User: How can a nanobody grip a surface that mixes acidic and basic side chains with a few greasy ones, when each polar group it covers must give up its water? The target is a cupin domain-containing protein from Bacteroidota.

Target sequence: MSEIKSTDATPQRPDGERVLDASITEIDINAFIEKIKSESTWKDSDRNSMTIHKSEQLVVVLIGLHEGAEMKPHKAGGILSLQVLHGKIDFIAEDKKTTMKKGNMLVLHENIFHNVIALEESFLLLSIAKVKEAG

Starting nanobody: EVQLVESGGGLVQTGGSLRLSCTASGSLLDFLTMGWYRQVPGTQYELVAGIARSGHAFYEDSVKGRFTISRDNAKNTLYLQMNSLKPEDTGMYYCAGLIRETTQRSWGQGTQVTVSS

Computed backbone of the complex, before any changes:
Amino acid sequence: MSEIKSTDATPQRPDGERVLDASITEIDINAFIEKIKSESTWKDSDRNSMTIHKSEQLVVVLIGLHEGAEMKPHKAGGILSLQVLHGKIDFIAEDKKTTMKKGNMLVLHENIFHNVIALEESFLLLSIAKVKEAG
Amino acid sequence: EVQLVESGGGLVQTGGSLRLSCTASGSLLDFLTMGWYRQVPGTQYELVAGIARSGHAFYEDSVKGRFTISRDNAKNTLYLQMNSLKPEDTGMYYCAGLIRETTQRSWGQGTQVTVSS
Repeated sequence: MSEIKSTDATPQRPDGERVLDASITEIDINAFIEKIKSESTWKDSDRNSMTIHKSEQLVVVLIGLHEGAEMKPHKAGGILSLQVLHGKIDFIAEDKKTTMKKGNMLVLHENIFHNVIALEESFLLLSIAKVKEAG
Repeated sequence: EVQLVESGGGLVQTGGSLRLSCTASGSLLDFLTMGWYRQVPGTQYELVAGIARSGHAFYEDSVKGRFTISRDNAKNTLYLQMNSLKPEDTGMYYCAGLIRETTQRSWGQGTQVTVSS
């Protein structure tokens, strides 16, 4: 059989679909990076991404960017953290540019527009803490 | 300051082909990416095709399989081969590059492509 079958993932199989909200989820980020690189989207686009956890309170996304890829200005519906796992990016928000490389991380309040430019092939870990609507 | 000059636009019938060229006054390797953008009258610019410094190419969905971006680094020239042209491909086509050192985009003057029914 030449195809990998897609089924609901179990907590300890990072190559399949994930159980996105199990009580304990172990995640092999490096395995997900290789999965991002293996997908046709990586070949056909300047980027690829994968949601590796999703619940009412928290979303975690792994993002791959080819050199020169630009994530156009957007805003998140929660407080986000962005960590550079590999590579180097320029992060642009509020008319300020911050260059970030492996080991760098930032935290951004909700509703702030931001843009990202990959200065080389880069992999980023994005977490969004969703904010409940205030009454 | 690198200059970009497009050529190769023109009038062509539906189903026809055109090849656009973009010649840079300096090295294409000075760009993180280069690409072709188009503007249909009354619309925003849209990326048609791009190519990274590494040679990785990517395309807007509506042109996949019909357009091919390529470059010749020795001639400092970027190309767009456009096949199976449709009237909706009509527009002004711009060459642009994201400058590696400054992360600012440099633009050409544009070349018109008109596809008749």

Advisor: Covered polar groups generally need new partners, and the shapes must fit. All structures and binding effects here are computed, not measured in a laboratory. Numbering runs sequentially along each chain rather than by an antibody scheme. Mutations are always in the nanobody, and each candidate is compared with its parent, the best design so far.

User: What does Arg53Ser+Arg105Ser do? Arg53 in CDR2 forms a salt bridge with target Glu67, and Arg105 in CDR3 forms one with target Glu70.

Advisor: It is predicted to impair binding greatly, and no reliable binding arrangement emerges. Serine is short and neutral, so both salt bridges are presumably lost.

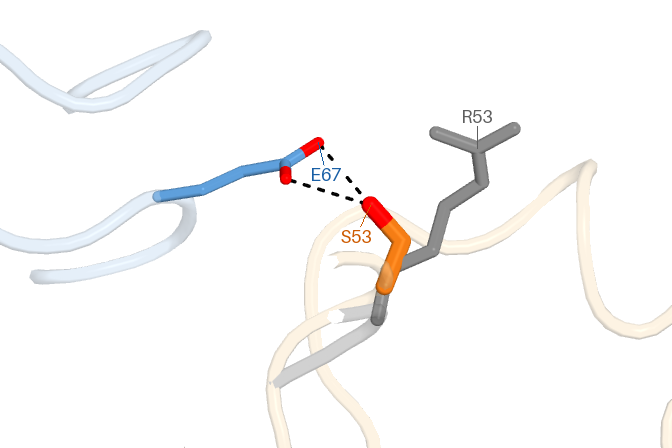
Arg53Ser near target Glu67, with the old side chain gray, the new one orange and target residues blue. These views use one predicted model apiece and draw its polar contacts as dashes; only those that persist from model to model count as bonds in the text.

User: And Leu32Phe+Phe58Trp? Leu32 in CDR1 rests against target Glu67, Gly68 and Leu119, and Phe58 in CDR2 against target Ser45 and Asp46.

Advisor: This pair is expected to hurt, and the nanobody's placement becomes uncertain. Both side chains grow, so crowding is plausible at either position.

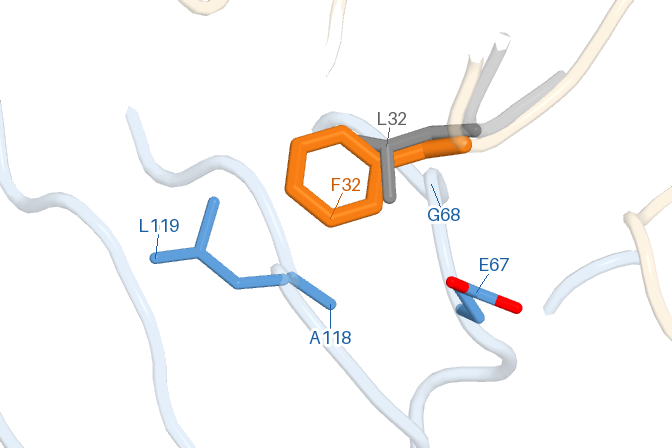
Leu32Phe with target Glu67, Gly68, Ala118 and Leu119.

User: What about Leu32Phe+Thr33Pro? Thr33, like its neighbor Leu32, touches target Gly68.

Advisor: Predicted binding is severely impaired, with no dependable model of the complex. Proline removes a backbone NH and restricts the loop, which may compound any crowding from phenylalanine.

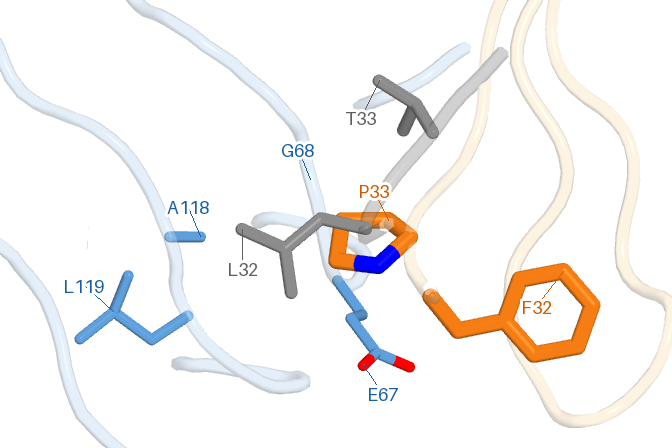
Leu32Phe+Thr33Pro with target Glu67, Gly68, Ala118 and Leu119.

User: How does Ala57Ile+Phe58Arg fare? In CDR2, Ala57 grazes target Lys43, and Phe58 lies against target Ser45 and Asp46.

Advisor: It is predicted to improve binding and becomes the parent. Arg58 keeps both contacts and adds a salt bridge to Asp46, while Ile57 still only grazes Lys43. The nanobody's Arg53 also settles against target Glu67. The new charge pair is the likeliest reason, though the mutations are not separated.

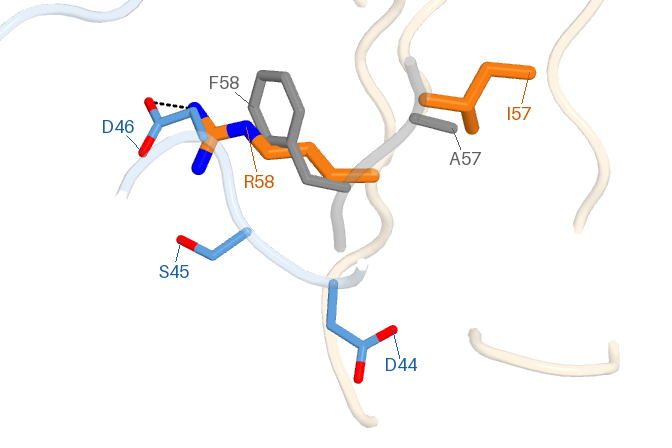
Phe58Arg+Ala57Ile with target Asp44, Ser45 and Asp46.

User: What happens with Leu32Met+Arg53His? Both original residues touch target Glu67, Arg53 through its salt bridge.

Advisor: Expect it to hurt badly, with no trustworthy placement. Histidine is shorter than arginine and mostly neutral, so it probably cannot keep the bridge. Methionine's share is unknown.

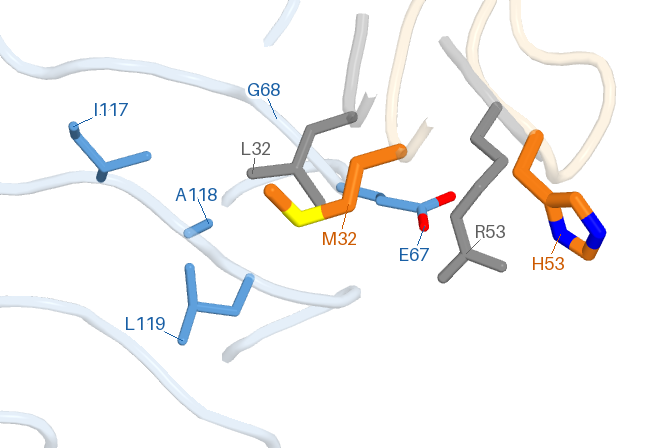
Leu32Met+Arg53His with target Glu67, Gly68, Ile117, Ala118 and Leu119.

User: Consider Leu32Phe+Arg53Thr+Thr103Ala. Besides the two residues at target Glu67, this changes Thr103 in CDR3, which hydrogen-bonds to target Asp90 and Lys97 and touches target Ile117.

Advisor: The combination is predicted to impair binding sharply, and the complex cannot be modelled with confidence. It removes a charge and a hydroxyl while adding bulk, and any of these could matter.

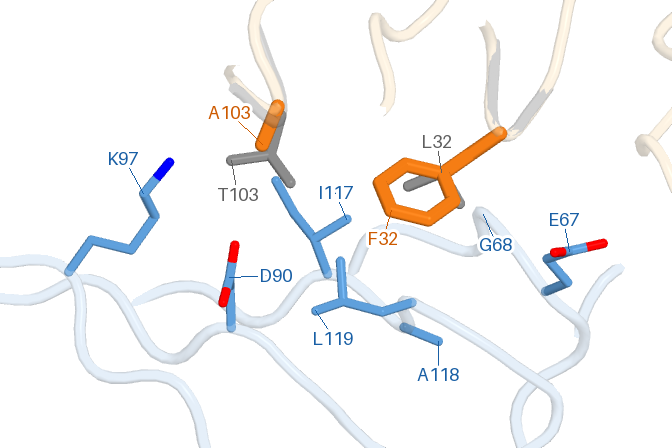
Leu32Phe and Thr103Ala, laid onto the parent's pose, with target Glu67, Gly68, Asp90, Lys97, Ile117 and Leu119.

User: And Leu98Met+Arg105Leu, both in CDR3? Leu98 brushes target Gly68 and Ile117, and Arg105 pairs with target Glu70.

Advisor: They are expected to hurt. Met98 sits against Ile117, but Leu105 finds no lasting partner, and the nanobody's Thr103 loses its hydrogen bond to target Lys97. A little greasy contact seems poor compensation for the lost polar ones.

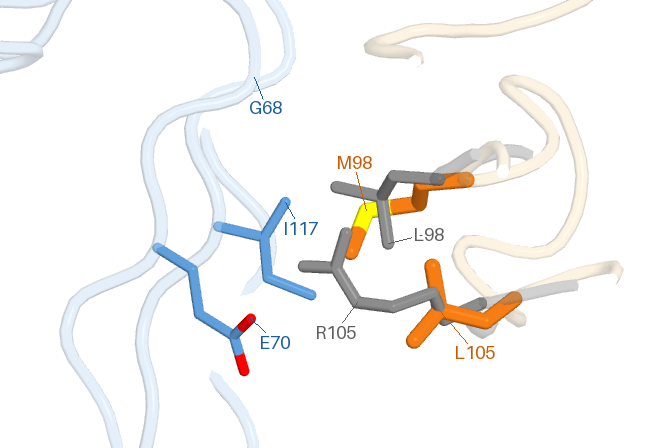
Leu98Met+Arg105Leu with target Gly68, Glu70 and Ile117.

User: What of Leu32Pro+Thr33Arg, at the two CDR1 residues that cover target Gly68?

Advisor: This is predicted to impair binding heavily, leaving the docking unresolved. Glycine lets a partner come close to the target's backbone, where arginine may be too large, and proline may distort CDR1.

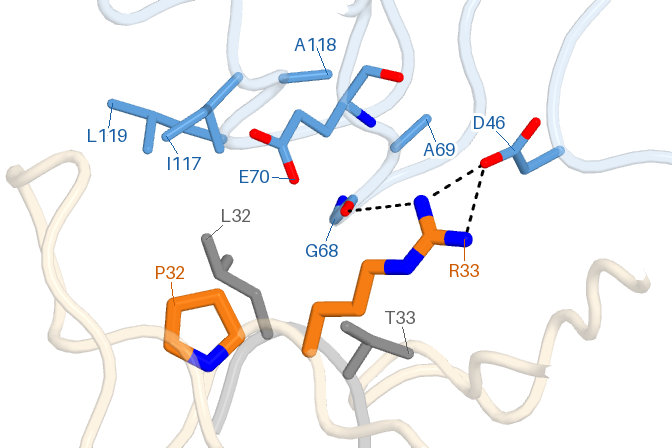
Leu32Pro+Thr33Arg with target Asp46, Gly68, Ala69, Glu70, Ile117 and Leu119.

User: How about Ser54Asn+His56Ile in CDR2? Ser54's backbone hydrogen-bonds to target Glu67. His56 touches target Lys43 and His66 and hydrogen-bonds to the backbone of target Ser45.

Advisor: The pair is expected to hurt greatly, and no convincing complex forms in the model. Isoleucine offers neither histidine's flat ring nor its hydrogen bonding, though Asn54 may also contribute.

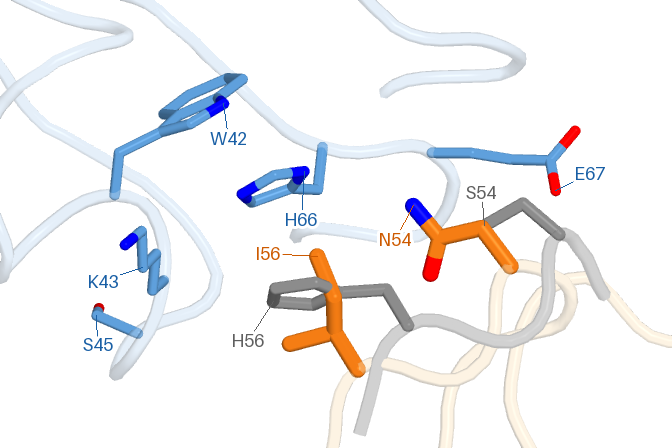
His56Ile+Ser54Asn with target Trp42, Lys43, Ser45, His66 and Glu67.

User: And His56Tyr+Ile57Val+Arg105Gln? His56 and Ile57 both reach target Lys43, and Arg105 bridges to target Glu70.

Advisor: Binding is predicted to be much impaired, with no clear placement. Tyrosine keeps a ring but may be too long, while glutamine gives up the charge facing Glu70.

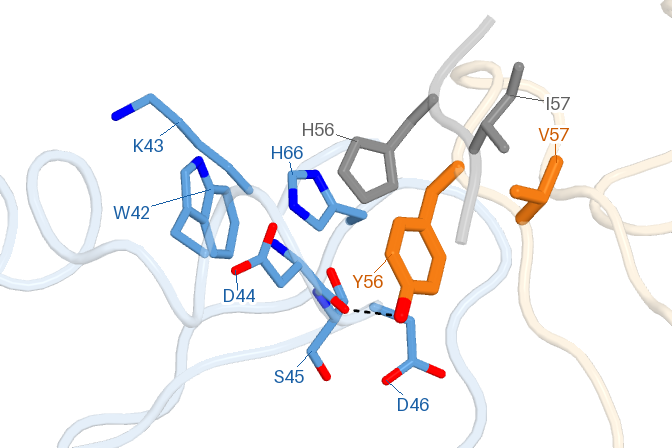
His56Tyr+Ile57Val with target Trp42, Lys43, Asp44, Ser45, Asp46 and His66.

User: What does Arg53Lys+Ile57Met do? Arg53 lies along target Glu67 and pairs with it, while Ile57 skims target Lys43.

Advisor: It is expected to hurt. Lys53 hardly reaches Glu67, and Met57 still skims Lys43. The nanobody's Arg100 picks up a salt bridge to Glu67, but its Thr102 loses a backbone hydrogen bond to target Lys97. Charge alone seems insufficient at position 53, where arginine's reach and forked tip may matter.

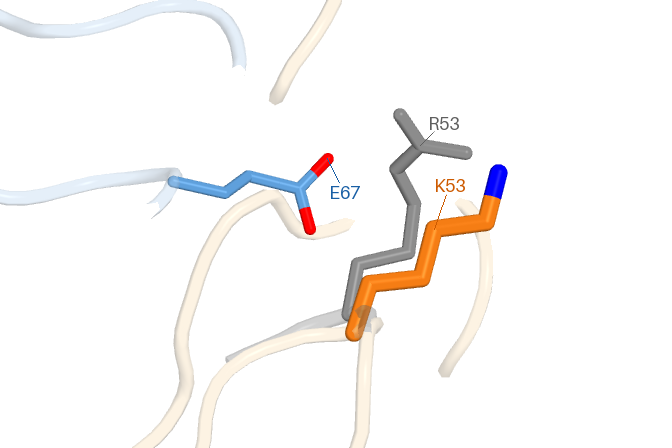
Arg53Lys with target Glu67.

User: Take Arg58Lys+Thr103Arg. Arg58 touches target Ser45 and bridges to target Asp46. Thr103 contacts target Asp90, Lys97 and Ile117.

Advisor: Together they are predicted to impair binding. Arg103 gains a salt bridge to Asp90, a backbone hydrogen bond to Lys97 and contact with target Leu119, though it nears Lys97's positive charge. Lys58 touches Asp46 without bridging and approaches target Arg47, another like charge. The nanobody shifts, and its Ser54 and His56 lose hydrogen bonds despite some new CDR2 contacts. Those losses may outweigh the gains.

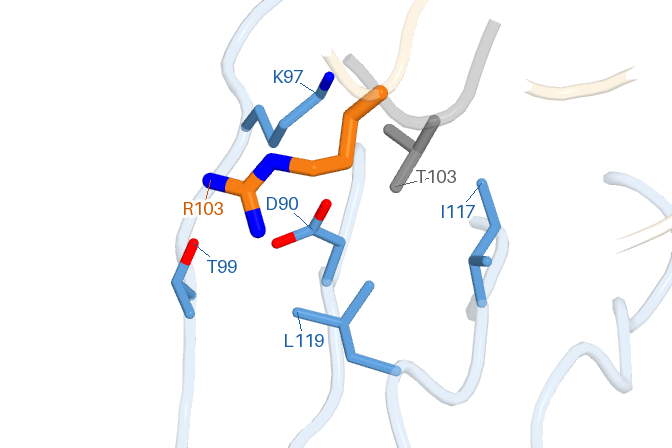
Thr103Arg with target Asp90, Lys97, Thr99, Ile117 and Leu119.

User: And Thr33Asn+Thr103Arg+Gln104Glu? Thr33 touches target Gly68, Thr103 hydrogen-bonds to target Asp90 and Lys97, and Gln104 has no steady partner.

Advisor: This candidate is expected to help, and it is the new parent. Asn33 hydrogen-bonds to the Gly68 backbone and to target Glu70. Arg103 again bridges to Asp90, bonds to Lys97 through the backbone and touches target Leu119, while Glu104 stays free. These polar contacts probably outweigh some lost packing at target Glu67, a lost bond from the nanobody's Thr102, and its Arg58 nearing target Arg47. Since Arg103 also appears in the previous candidate, its company evidently matters.

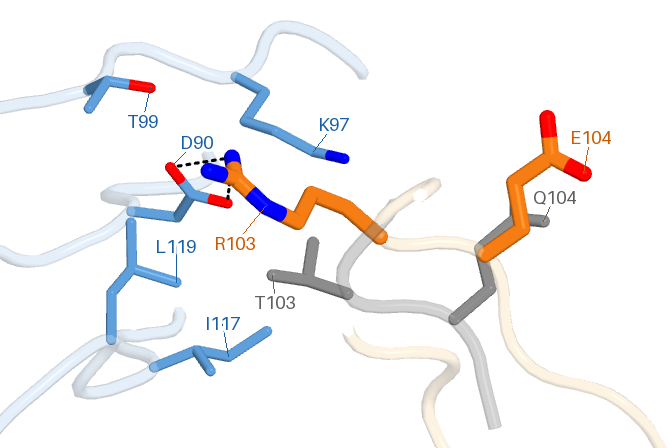
Thr103Arg+Gln104Glu with target Asp90, Lys97, Thr99, Ile117 and Leu119.

User: What about Ala52Thr+Ser54Gly in CDR2? Ala52 now rests on target Gly68, and Ser54 only brushes target His66 and Glu67.

Advisor: Binding is predicted to improve, so both mutations join the parent. Thr52 stays on Gly68, Gly54 makes no steady contact, and the nanobody's Leu32 regains Glu67. The contacts explain little, though glycine may let the loop settle more easily.

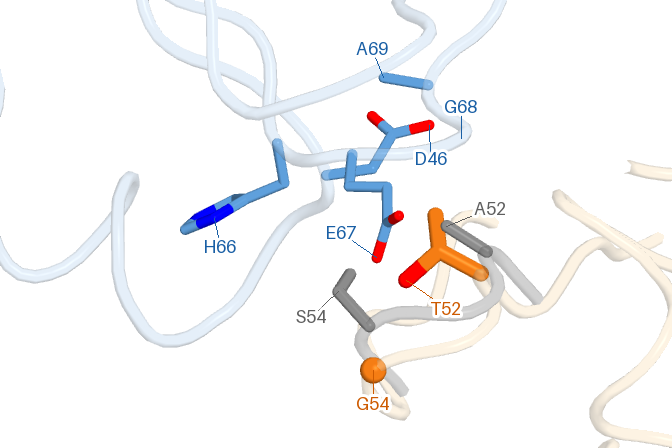
Ala52Thr+Ser54Gly with target Asp46, His66, Glu67, Gly68 and Ala69.

User: How does Leu32Met+Arg100Thr fare? Leu32 covers target Glu67 and Gly68, and Arg100 in CDR3 now bridges to Glu67.

Advisor: It is expected to hurt substantially, and the binding arrangement is left in doubt. Threonine cannot replace the salt bridge, and methionine may fit less snugly than leucine.

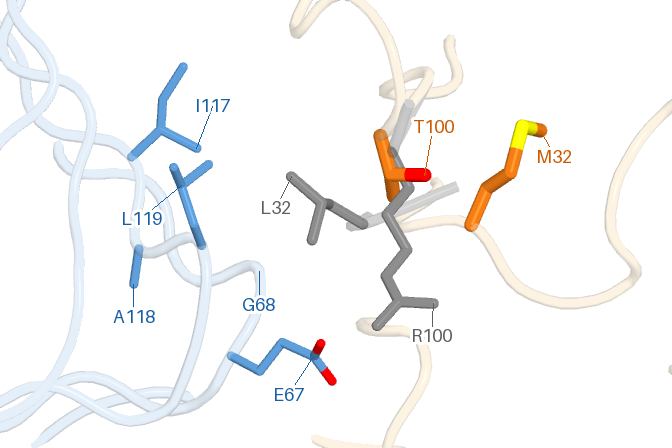
Leu32Met+Arg100Thr, laid onto the parent's pose, with target Glu67, Gly68, Ile117, Ala118 and Leu119.

User: And Leu29Asn+Asp30Asn? Neither CDR1 residue has a steady contact with the target.

Advisor: Predicted binding is essentially unchanged, and the parent stays. Neither asparagine engages the target, which probably explains the indifference.

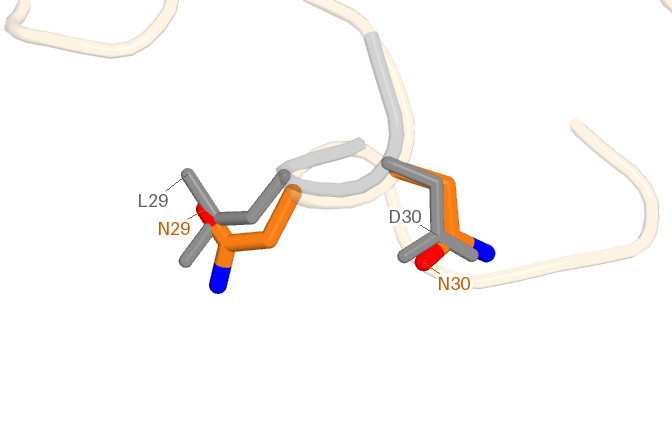
Leu29Asn+Asp30Asn, with no target residue close enough to draw.

User: What does Asn33His+His56Glu do? Asn33 hydrogen-bonds to target Gly68 and Glu70, and His56 now lies against target Asp46 and His66.

Advisor: It is predicted to impair binding severely, with no credible placement. Glu56 would put a negative charge beside Asp46, and a histidine ring may not reproduce Asn33's hydrogen bonds.

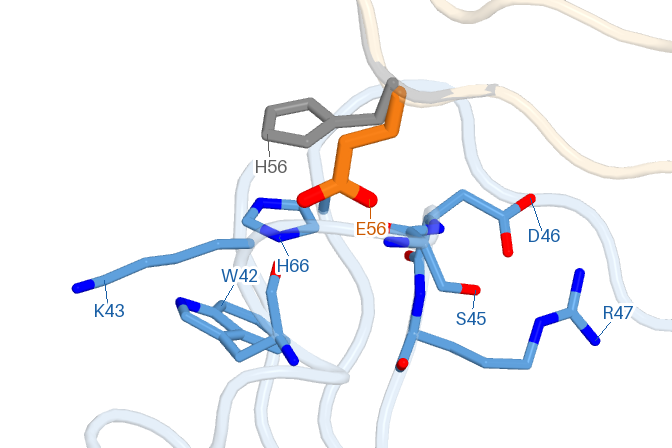
His56Glu, laid onto the parent's pose, with target Trp42, Lys43, Ser45, Asp46, Arg47 and His66.

User: Which design is best overall?

Advisor: The one carrying Thr33Asn+Ala52Thr+Ser54Gly+Ala57Ile+Phe58Arg+Thr103Arg+Gln104Glu. It is predicted to bind far better than the start, although its modelled interface is only moderately certain.

Final nanobody: EVQLVESGGGLVQTGGSLRLSCTASGSLLDFLNMGWYRQVPGTQYELVAGITRGGHIRYEDSVKGRFTISRDNAKNTLYLQMNSLKPEDTGMYYCAGLIRETRERSWGQGTQVTVSS

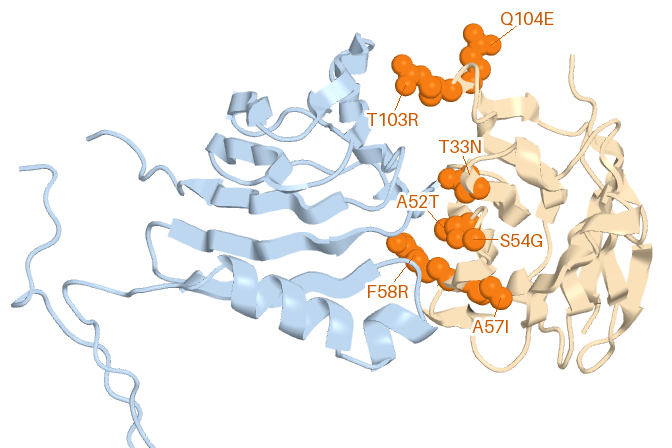
The final complex, with the target pale blue, the nanobody pale orange and side chains that differ from the start as orange spheres.

User: So what does this target want from a binder?

Advisor: The predictions favor arginines facing its acidic residues: nanobody Arg53 and Arg100 at target Glu67, Arg105 at target Glu70, and Arg103 at target Asp90. Arg58 is favored beside target Asp46, although the final model shows packing there without the salt bridge, and like charges lie close to both Arg58 and Arg103.

Around target Gly68, they favor modest side chains on the nanobody: greasy Leu32, compact Thr52 and hydrogen-bonding Asn33. Its His56 fits against target Asp46 and His66, and its Leu98 against target Ile117.

Because the mutations come in groups, single-position preferences remain inferences. Still, the predictions argue against replacing the interface arginines, even with lysine at 53 or 58, against rings or proline at 32 and 33, and against exchanging Leu32 or His56 for any of the alternatives tried.